The surface that the binder covers is a helical face of the target, together with the loops beside it, where charged side chains surround small patches of alanine and threonine. The target is 7,8-dihydroneopterin aldolase from an unclassified member of the Verrucomicrobiota, an enzyme of folate biosynthesis; the sequence used may be one domain of it. The binder is a small helical protein of 94 residues. Nobody has measured binding here: the structures and the effects of every change are computed by a structure prediction model.

Target sequence: MSDRINILGLEVYAHIGVPDEERARRQKLLVNLGLKLRSIGEAAVADNVALTVDYAQVANEVKDVATSRPRKLIETLAEDIATAVLAHELVREVSVEIEKFILPDTRLVSVEIKRKAPKKKKEKAPAPVAAKEVHHTQRLTKLRRSV
Starting binder: GEIDESKLNPEERKQLEFIRERGSALFYALAYQAKKGNYSFDEFATFMAKRKGFDPEVFKRLMQAVAEEMLKEGEFGSEEIAEEIRKLLEEAKQ

Predicted starting complex, target first:
């Protein structure tokens, strides 16, 4: 059982599209997010943002991710967004829908994905690399509206 | 690059591919979280590894390595992000 936080109709402006000409220009997209948490009850009782997901912060992060680089596919952007959102400890699952307004004979085209935090493994990780040591974009909440 | 891919097992290669594919998302997320005082580099890496079902120790090292590659190549679209990541890497090298 889980509670959800929804962020709907988030406007992002991205360099997106398979054709080079399309991708060269900023294009408005709408992003719809569903954030699945275990519960919002503790935050509600305590009236404490630290116990939930700061949806303003998430909105800003998503905007910055969308402008971090050009992308060909809205699928790719969706995956990037999911990855960023899953960095929030309390998010157990994210749904990401990206709406694109490119086809003249359609209201919109969208891609929707769901991505889950993996369950704890019971088994040991694979053997580590023998070597003990490694060998060899935007925008923050406060800074990123402009980039 | 600087990562010897020939020495990676299939699982480790999967992790590297993830980090390279998702790098802008990962490192922007890390920068945001670190600015809030939530995570160090290594703590973030560990957290993300666990959320993906990856070996934390391997993920940390690969993430550091990819960060270094991205910095060197100028692959961050934000100077502010790049600066944050550079700082976090310095701290991680303790």

In the starting design, two binder helices carry most of the interface. On helix 1, the binder's Arg22 forms a salt bridge with the target's Asp80, hydrogen-bonds to the backbone of Thr76, and packs against Glu79 and Thr83, although the target's Arg69, a like charge, is close by. Ala25, Leu26 and Ala29 lie along the target's Asp80, Thr83 and Ala84. Further along, the binder's Tyr28 and Tyr32 reach the target's Asp64, and Lys36 rests on Gln57. On helix 2, the binder's Phe44, Phe47 and Met48 gather around the target's Ala87, while Arg51 hydrogen-bonds to the backbone of Leu86, Glu89 and Val91. This design is the first parent. A change is kept only if it is predicted to improve on the parent.

The first step makes two changes in the binder: isoleucine 3 to valine, in a loop, and serine 24 to proline, in helix 1. The pair is predicted to bind worse, so the parent stays. Position 3 has no steady contact with the target before or after. Ser24 sits lightly among the target's Ser68, Arg69, Arg71 and Asp80; Pro24 packs on Arg69 alone, and the backbone of the binder's Glu21 gains a hydrogen bond to that same arginine. The binder also shifts on the surface. Proline is a poor fit inside a helix, which may outweigh the added contact, but the two changes are not separated.

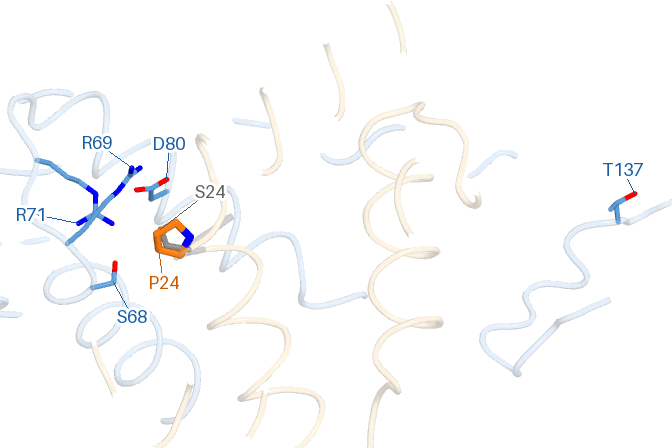
Serine 24 to proline, with the old side chain in gray, the new one in orange, and the target's Ser68, Arg69, Arg71, Asp80 and Thr137 in blue. Throughout, dashed lines are the polar contacts of just the one model drawn; the text counts only contacts that most of the models share.

Next, phenylalanine 76 to glutamine is tried in a binder loop. Predicted binding is reduced, and the parent is unchanged. Phe76 has no steady partner on the target, and Gln76 only grazes the target's Ser68 as the whole binder shifts. The contacts do not account for the loss. One possibility is that the aromatic ring matters to the binder's own packing.

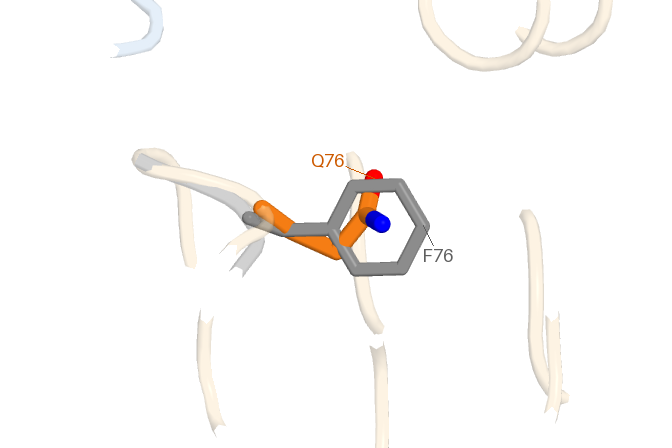
Phenylalanine 76 to glutamine, with the old binder laid onto the new pose and no target residue close enough to be drawn.

The following step turns to helix 2 and changes arginine 51 to leucine. A large loss is predicted, and the change is dropped. In the parent, the Arg51 side chain hydrogen-bonds to the backbone of the target's Leu86, Glu89 and Val91 and packs on Glu89 and Ala117. With Leu51 the model finds no placement of the binder that it trusts, so there are no new contacts to compare. Leucine cannot form side-chain hydrogen bonds, which probably leaves those backbone groups unsatisfied.

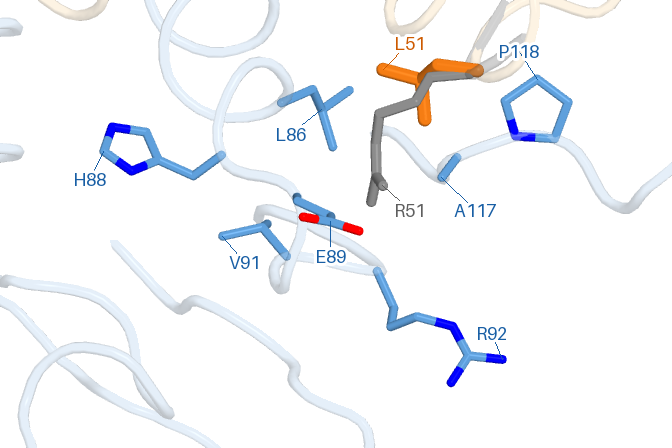
Arginine 51 to leucine, laid onto the earlier pose, with the target's Leu86, His88, Glu89, Val91, Arg92, Ala117 and Pro118.

On helix 1, arginine 22 to serine is also expected to hurt badly, and the parent holds. Arg22 pairs with the target's Asp80, bonds to the backbone of Thr76 and covers Glu79 and Thr83. Once serine replaces it, the predicted complex loses its definition. Serine is short and uncharged, so it likely gives up both the salt bridge and the reach.

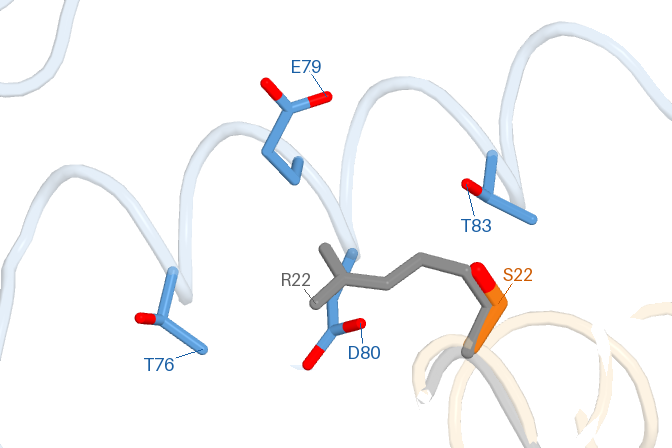
Arginine 22 to serine, laid onto the earlier pose, with the target's Thr76, Glu79, Asp80 and Thr83.

Phenylalanine 44 to leucine keeps a nonpolar side chain on helix 2, yet the predicted effect is strongly negative and the parent remains. Phe44 packs on the target's Ala87. Leu44 is still greasy but smaller and without a ring, and the model cannot place the binder with confidence. The inference is that nonpolar character alone is not enough here, and that the size or flatness of the ring counts.

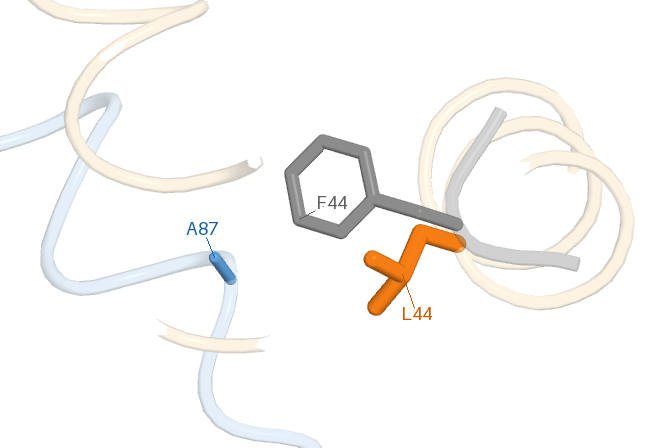
Phenylalanine 44 to leucine, laid onto the earlier pose, with the target's Ala87.

Two arginines then change together: arginine 22 to histidine and arginine 51 to lysine. Predicted binding falls sharply, and neither change is carried forward. In the parent, Arg22 holds the target's Asp80 while Arg51 holds the backbone around Leu86 to Val91; in the variant no dependable interface is left to inspect. Histidine is shorter and only weakly basic, and lysine has a single charged amine in place of arginine's broader hydrogen-bonding group. Either could be responsible, and this step cannot say which.

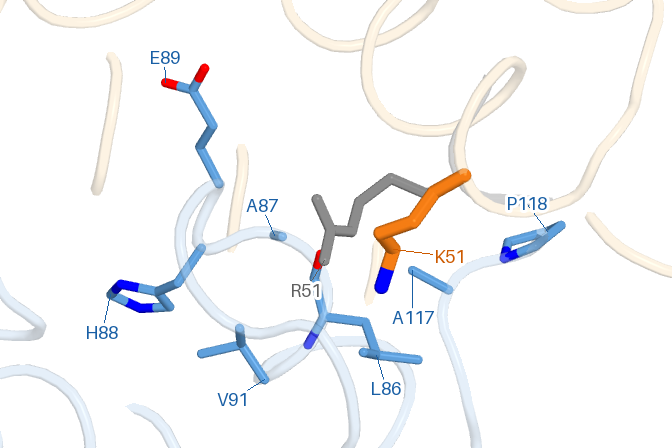
Arginine 51 to lysine, laid onto the earlier pose, with the target's Leu86, Ala87, His88, Glu89, Val91, Ala117 and Pro118.

Another pair covers both helices: alanine 25 to glutamine and phenylalanine 47 to glutamate. The variant is predicted to bind far worse than the parent, which stays. Ala25 packs closely on the target's Asp80 and Thr83, and Phe47 on Ala87 and Glu89. No clear pose survives the double change. Glutamine is much bulkier than alanine, and glutamate brings a negative charge towards the target's own Glu89, so both are plausible culprits, but the loss belongs to the pair.

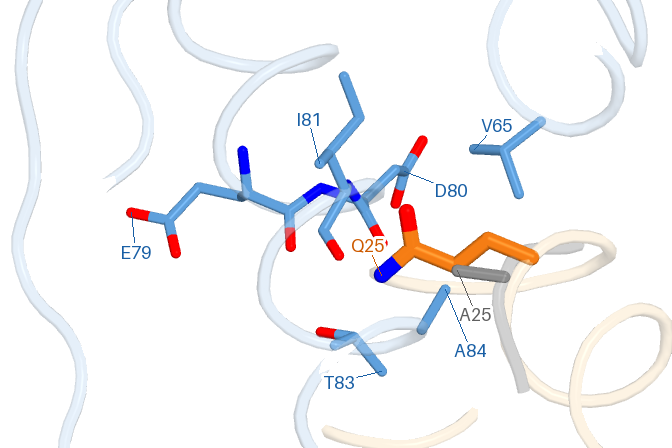
Alanine 25 to glutamine, laid onto the earlier pose, with the target's Val65, Glu79, Asp80, Ile81, Thr83 and Ala84.

Serine 24 to threonine comes together with serine 78 to aspartate in a loop. Predicted binding is essentially unchanged, and the parent is kept. Thr24 touches the same target residues as Ser24 did, Ser68, Arg69, Arg71 and Asp80, and just as lightly. Residue 78 meets nothing steadily in either form, though the binder shifts a little. Threonine keeps serine's hydroxyl and adds only a methyl group, which fits the flat result.

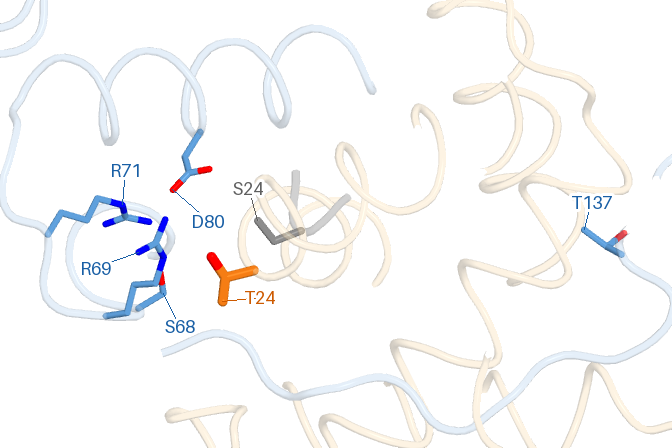
Serine 24 to threonine, with the target's Ser68, Arg69, Arg71, Asp80 and Thr137.

With glycine 77 to isoleucine, the model again sees no real difference, so the parent is not replaced. Gly77 brushes the target's Ser68; Ile77 packs on it more fully, and after a shift in pose the binder's Ser24 gains a hydrogen bond to that serine. More contact does not bring a predicted gain. A greasy side chain against a polar serine may simply be worth little.

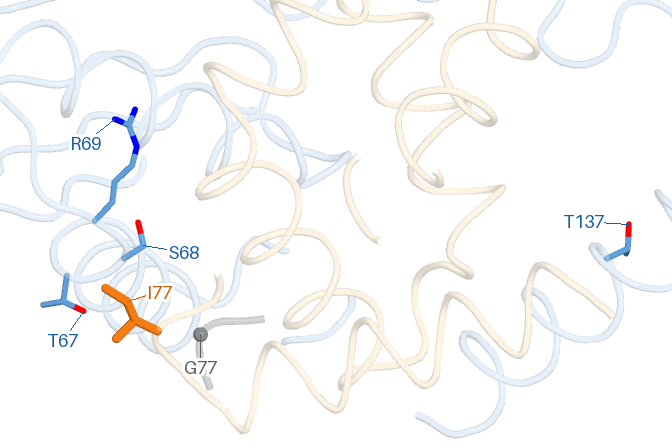
Glycine 77 to isoleucine, with the target's Thr67, Ser68, Arg69 and Thr137.

Arginine 22 to lysine, a change that keeps the positive charge, is paired with serine 78 to asparagine. It is expected to hurt severely, and both changes are set aside. Arg22 is the residue paired with the target's Asp80, whereas Ser78 has no steady contact. The variant gives no reliable pose. If Lys22 is the cause, charge alone does not replace arginine's wider hydrogen-bonding group, but the pairing leaves that open.

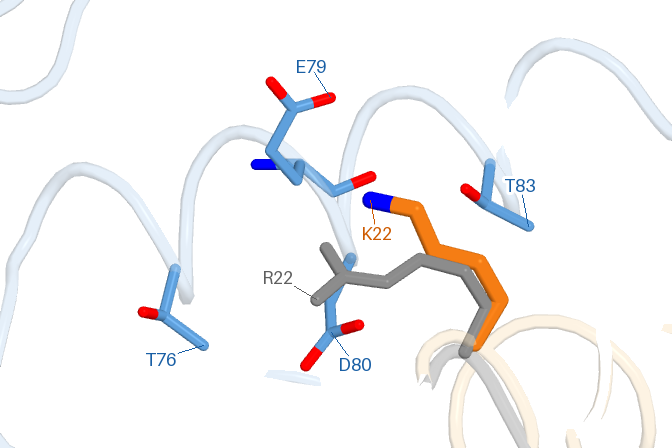
Arginine 22 to lysine, laid onto the earlier pose, with the target's Thr76, Glu79, Asp80 and Thr83.

Alanine 29 to leucine enlarges a small residue in the middle of helix 1. The predicted loss is large, and the parent stands. Ala29 packs on the target's Ala84, small against small. Leu29 leaves the model without a trusted arrangement, probably because the two helices have no room for the extra bulk.

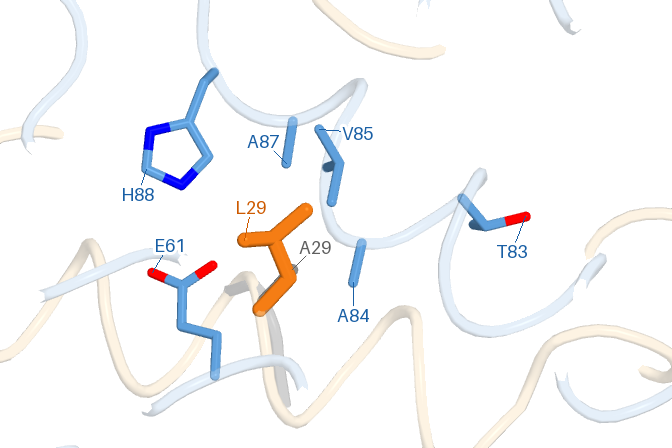
Alanine 29 to leucine, laid onto the earlier pose, with the target's Glu61, Thr83, Ala84, Val85, Ala87 and His88.

Phenylalanine 47 to lysine, made alone, is predicted to do great damage, and it is rejected. Phe47 packs on the target's Ala87 and Glu89. A lysine might be hoped to pair with Glu89, yet the predicted interface becomes unreadable. Losing the aromatic, nonpolar surface against Ala87 likely costs more than a positive charge could return.

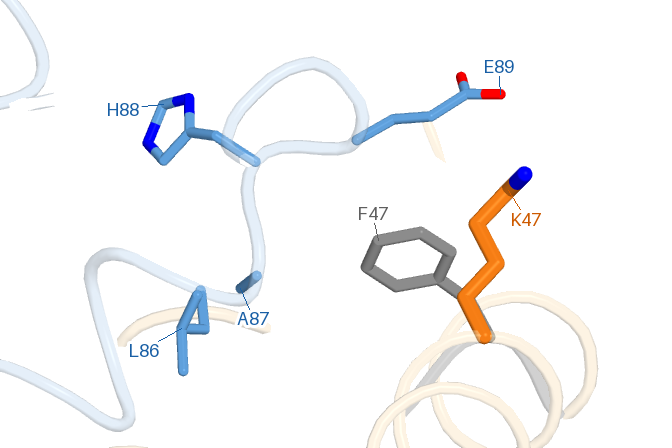
Phenylalanine 47 to lysine, laid onto the earlier pose, with the target's Leu86, Ala87, His88 and Glu89.

Arginine 22 to glutamine and arginine 51 to tyrosine are made together. Once more predicted binding drops steeply, and the parent is retained. Gln22 can hydrogen-bond but has no charge for the target's Asp80; Tyr51 is large but lacks arginine's charge and its several hydrogen-bonding groups. No firm pose remains to show what either does, and the blame cannot be divided.

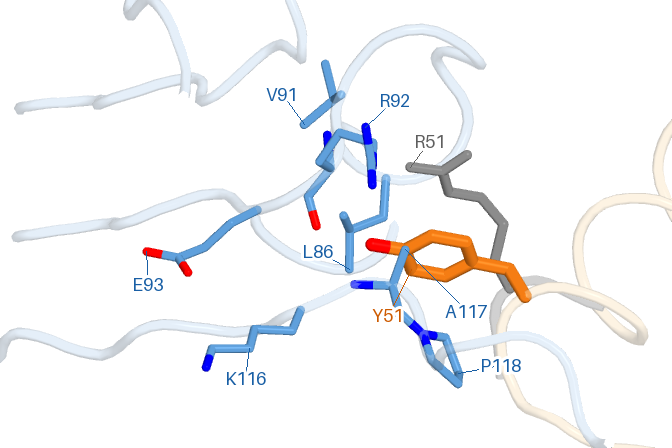
Arginine 51 to tyrosine, laid onto the earlier pose, with the target's Leu86, Val91, Arg92, Glu93, Lys116, Ala117 and Pro118.

In the loop between helices 1 and 2, tyrosine 39 to lysine gives a clear predicted gain and becomes the new parent. Tyr39 only skims the target's Glu89; Lys39 forms a salt bridge with it. The pose shifts, and the side chain of the binder's Gln33 gains a hydrogen bond to the backbone of the target's Ala87. Opposite charges meeting at the edge of the interface are the likeliest reason.

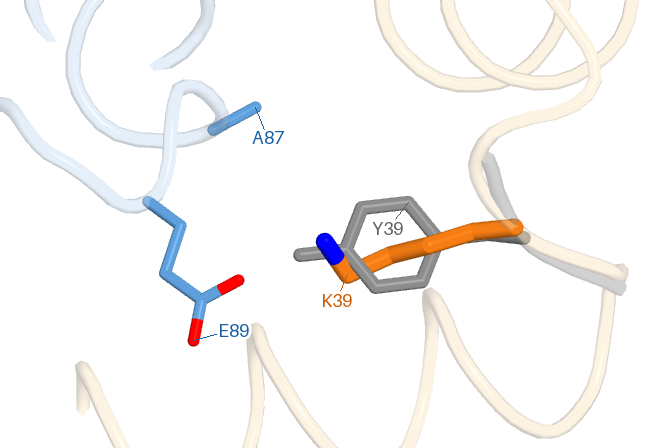
Tyrosine 39 to lysine, with the target's Ala87 and Glu89.

Working from the parent with Lys39, alanine 25 to histidine is predicted to bind far worse and is not kept. Ala25 packs on the target's Asp80 and Thr83, and His25 leaves no confident placement. Histidine's ring is probably too large for this close contact, even with an acidic residue nearby.

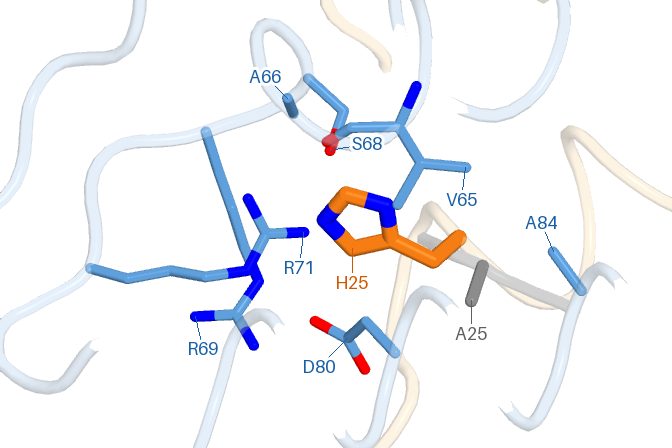
Alanine 25 to histidine, laid onto the earlier pose, with the target's Val65, Ala66, Ser68, Arg69, Arg71, Asp80 and Ala84.

Phenylalanine 18 to tyrosine, in helix 1, is combined with serine 78 to asparagine, again on the parent with Lys39. Predicted binding is improved, and both changes are adopted. Residue 18 touches the target's Thr83 only lightly in either form, while Asn78 makes a slight new contact with Asp64. The binder shifts, and Arg51 loses its hydrogen bond to the backbone of the target's His88 and its packing on Glu89. These contacts do not explain the gain, nor do they show which change matters.

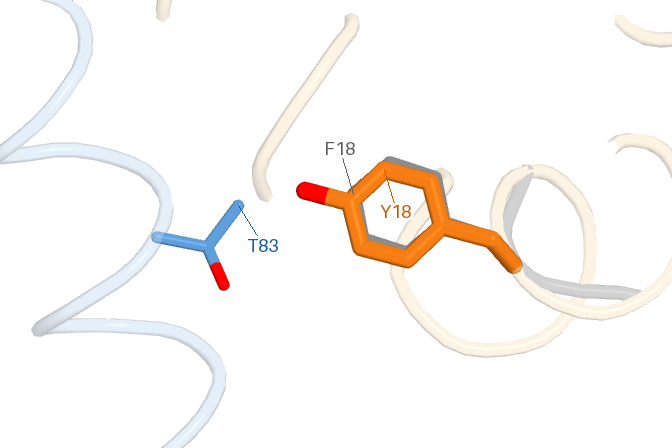
Phenylalanine 18 to tyrosine, with the old binder laid onto the new pose and the target's Thr83.

The best design therefore carries Lys39, Tyr18 and Asn78, and is predicted to bind far better than the starting one.

Final binder: GEIDESKLNPEERKQLEYIRERGSALFYALAYQAKKGNKSFDEFATFMAKRKGFDPEVFKRLMQAVAEEMLKEGEFGNEEIAEEIRKLLEEAKQ

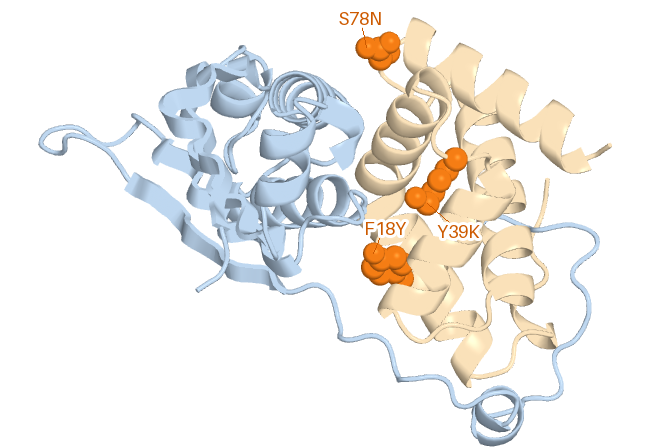
The whole final complex, with the target in pale blue, the binder in pale orange, and the side chains that differ from the start as orange spheres.

In its predicted pose, the binder also meets the target's tail: Glu2 and Glu75 form salt bridges with Arg144 and Arg145, and Ile3, Leu8 and Ala65 pack on Leu140 and Leu143. No step tests these contacts in this pose.

For this target, the predictions favor a binder that keeps arginine at position 22, facing the target's Asp80. Serine alone fails there; histidine, lysine and glutamine fail too, though always alongside another change. Arginine is also favored at 51, where it bonds to the backbone near the target's Leu86 and Val91. Leucine alone fails, and lysine and tyrosine fail in company.

Positions 25 and 29 call for alanine where the helices meet: histidine at 25 and leucine at 29 each fail alone. Positions 44 and 47 favor phenylalanine against the target's Ala87, since even leucine fails at 44 and lysine fails at 47. At the edge, a positive charge at 39 suits the target's Glu89. Position 24 tolerates serine or threonine, while proline is doubtful. Tyrosine at 18 and asparagine at 78 are worth keeping as a pair until they are tested apart. Above all, the predictions advise against adding bulk between the packed helices, removing the aromatic rings, or trading away the two arginines.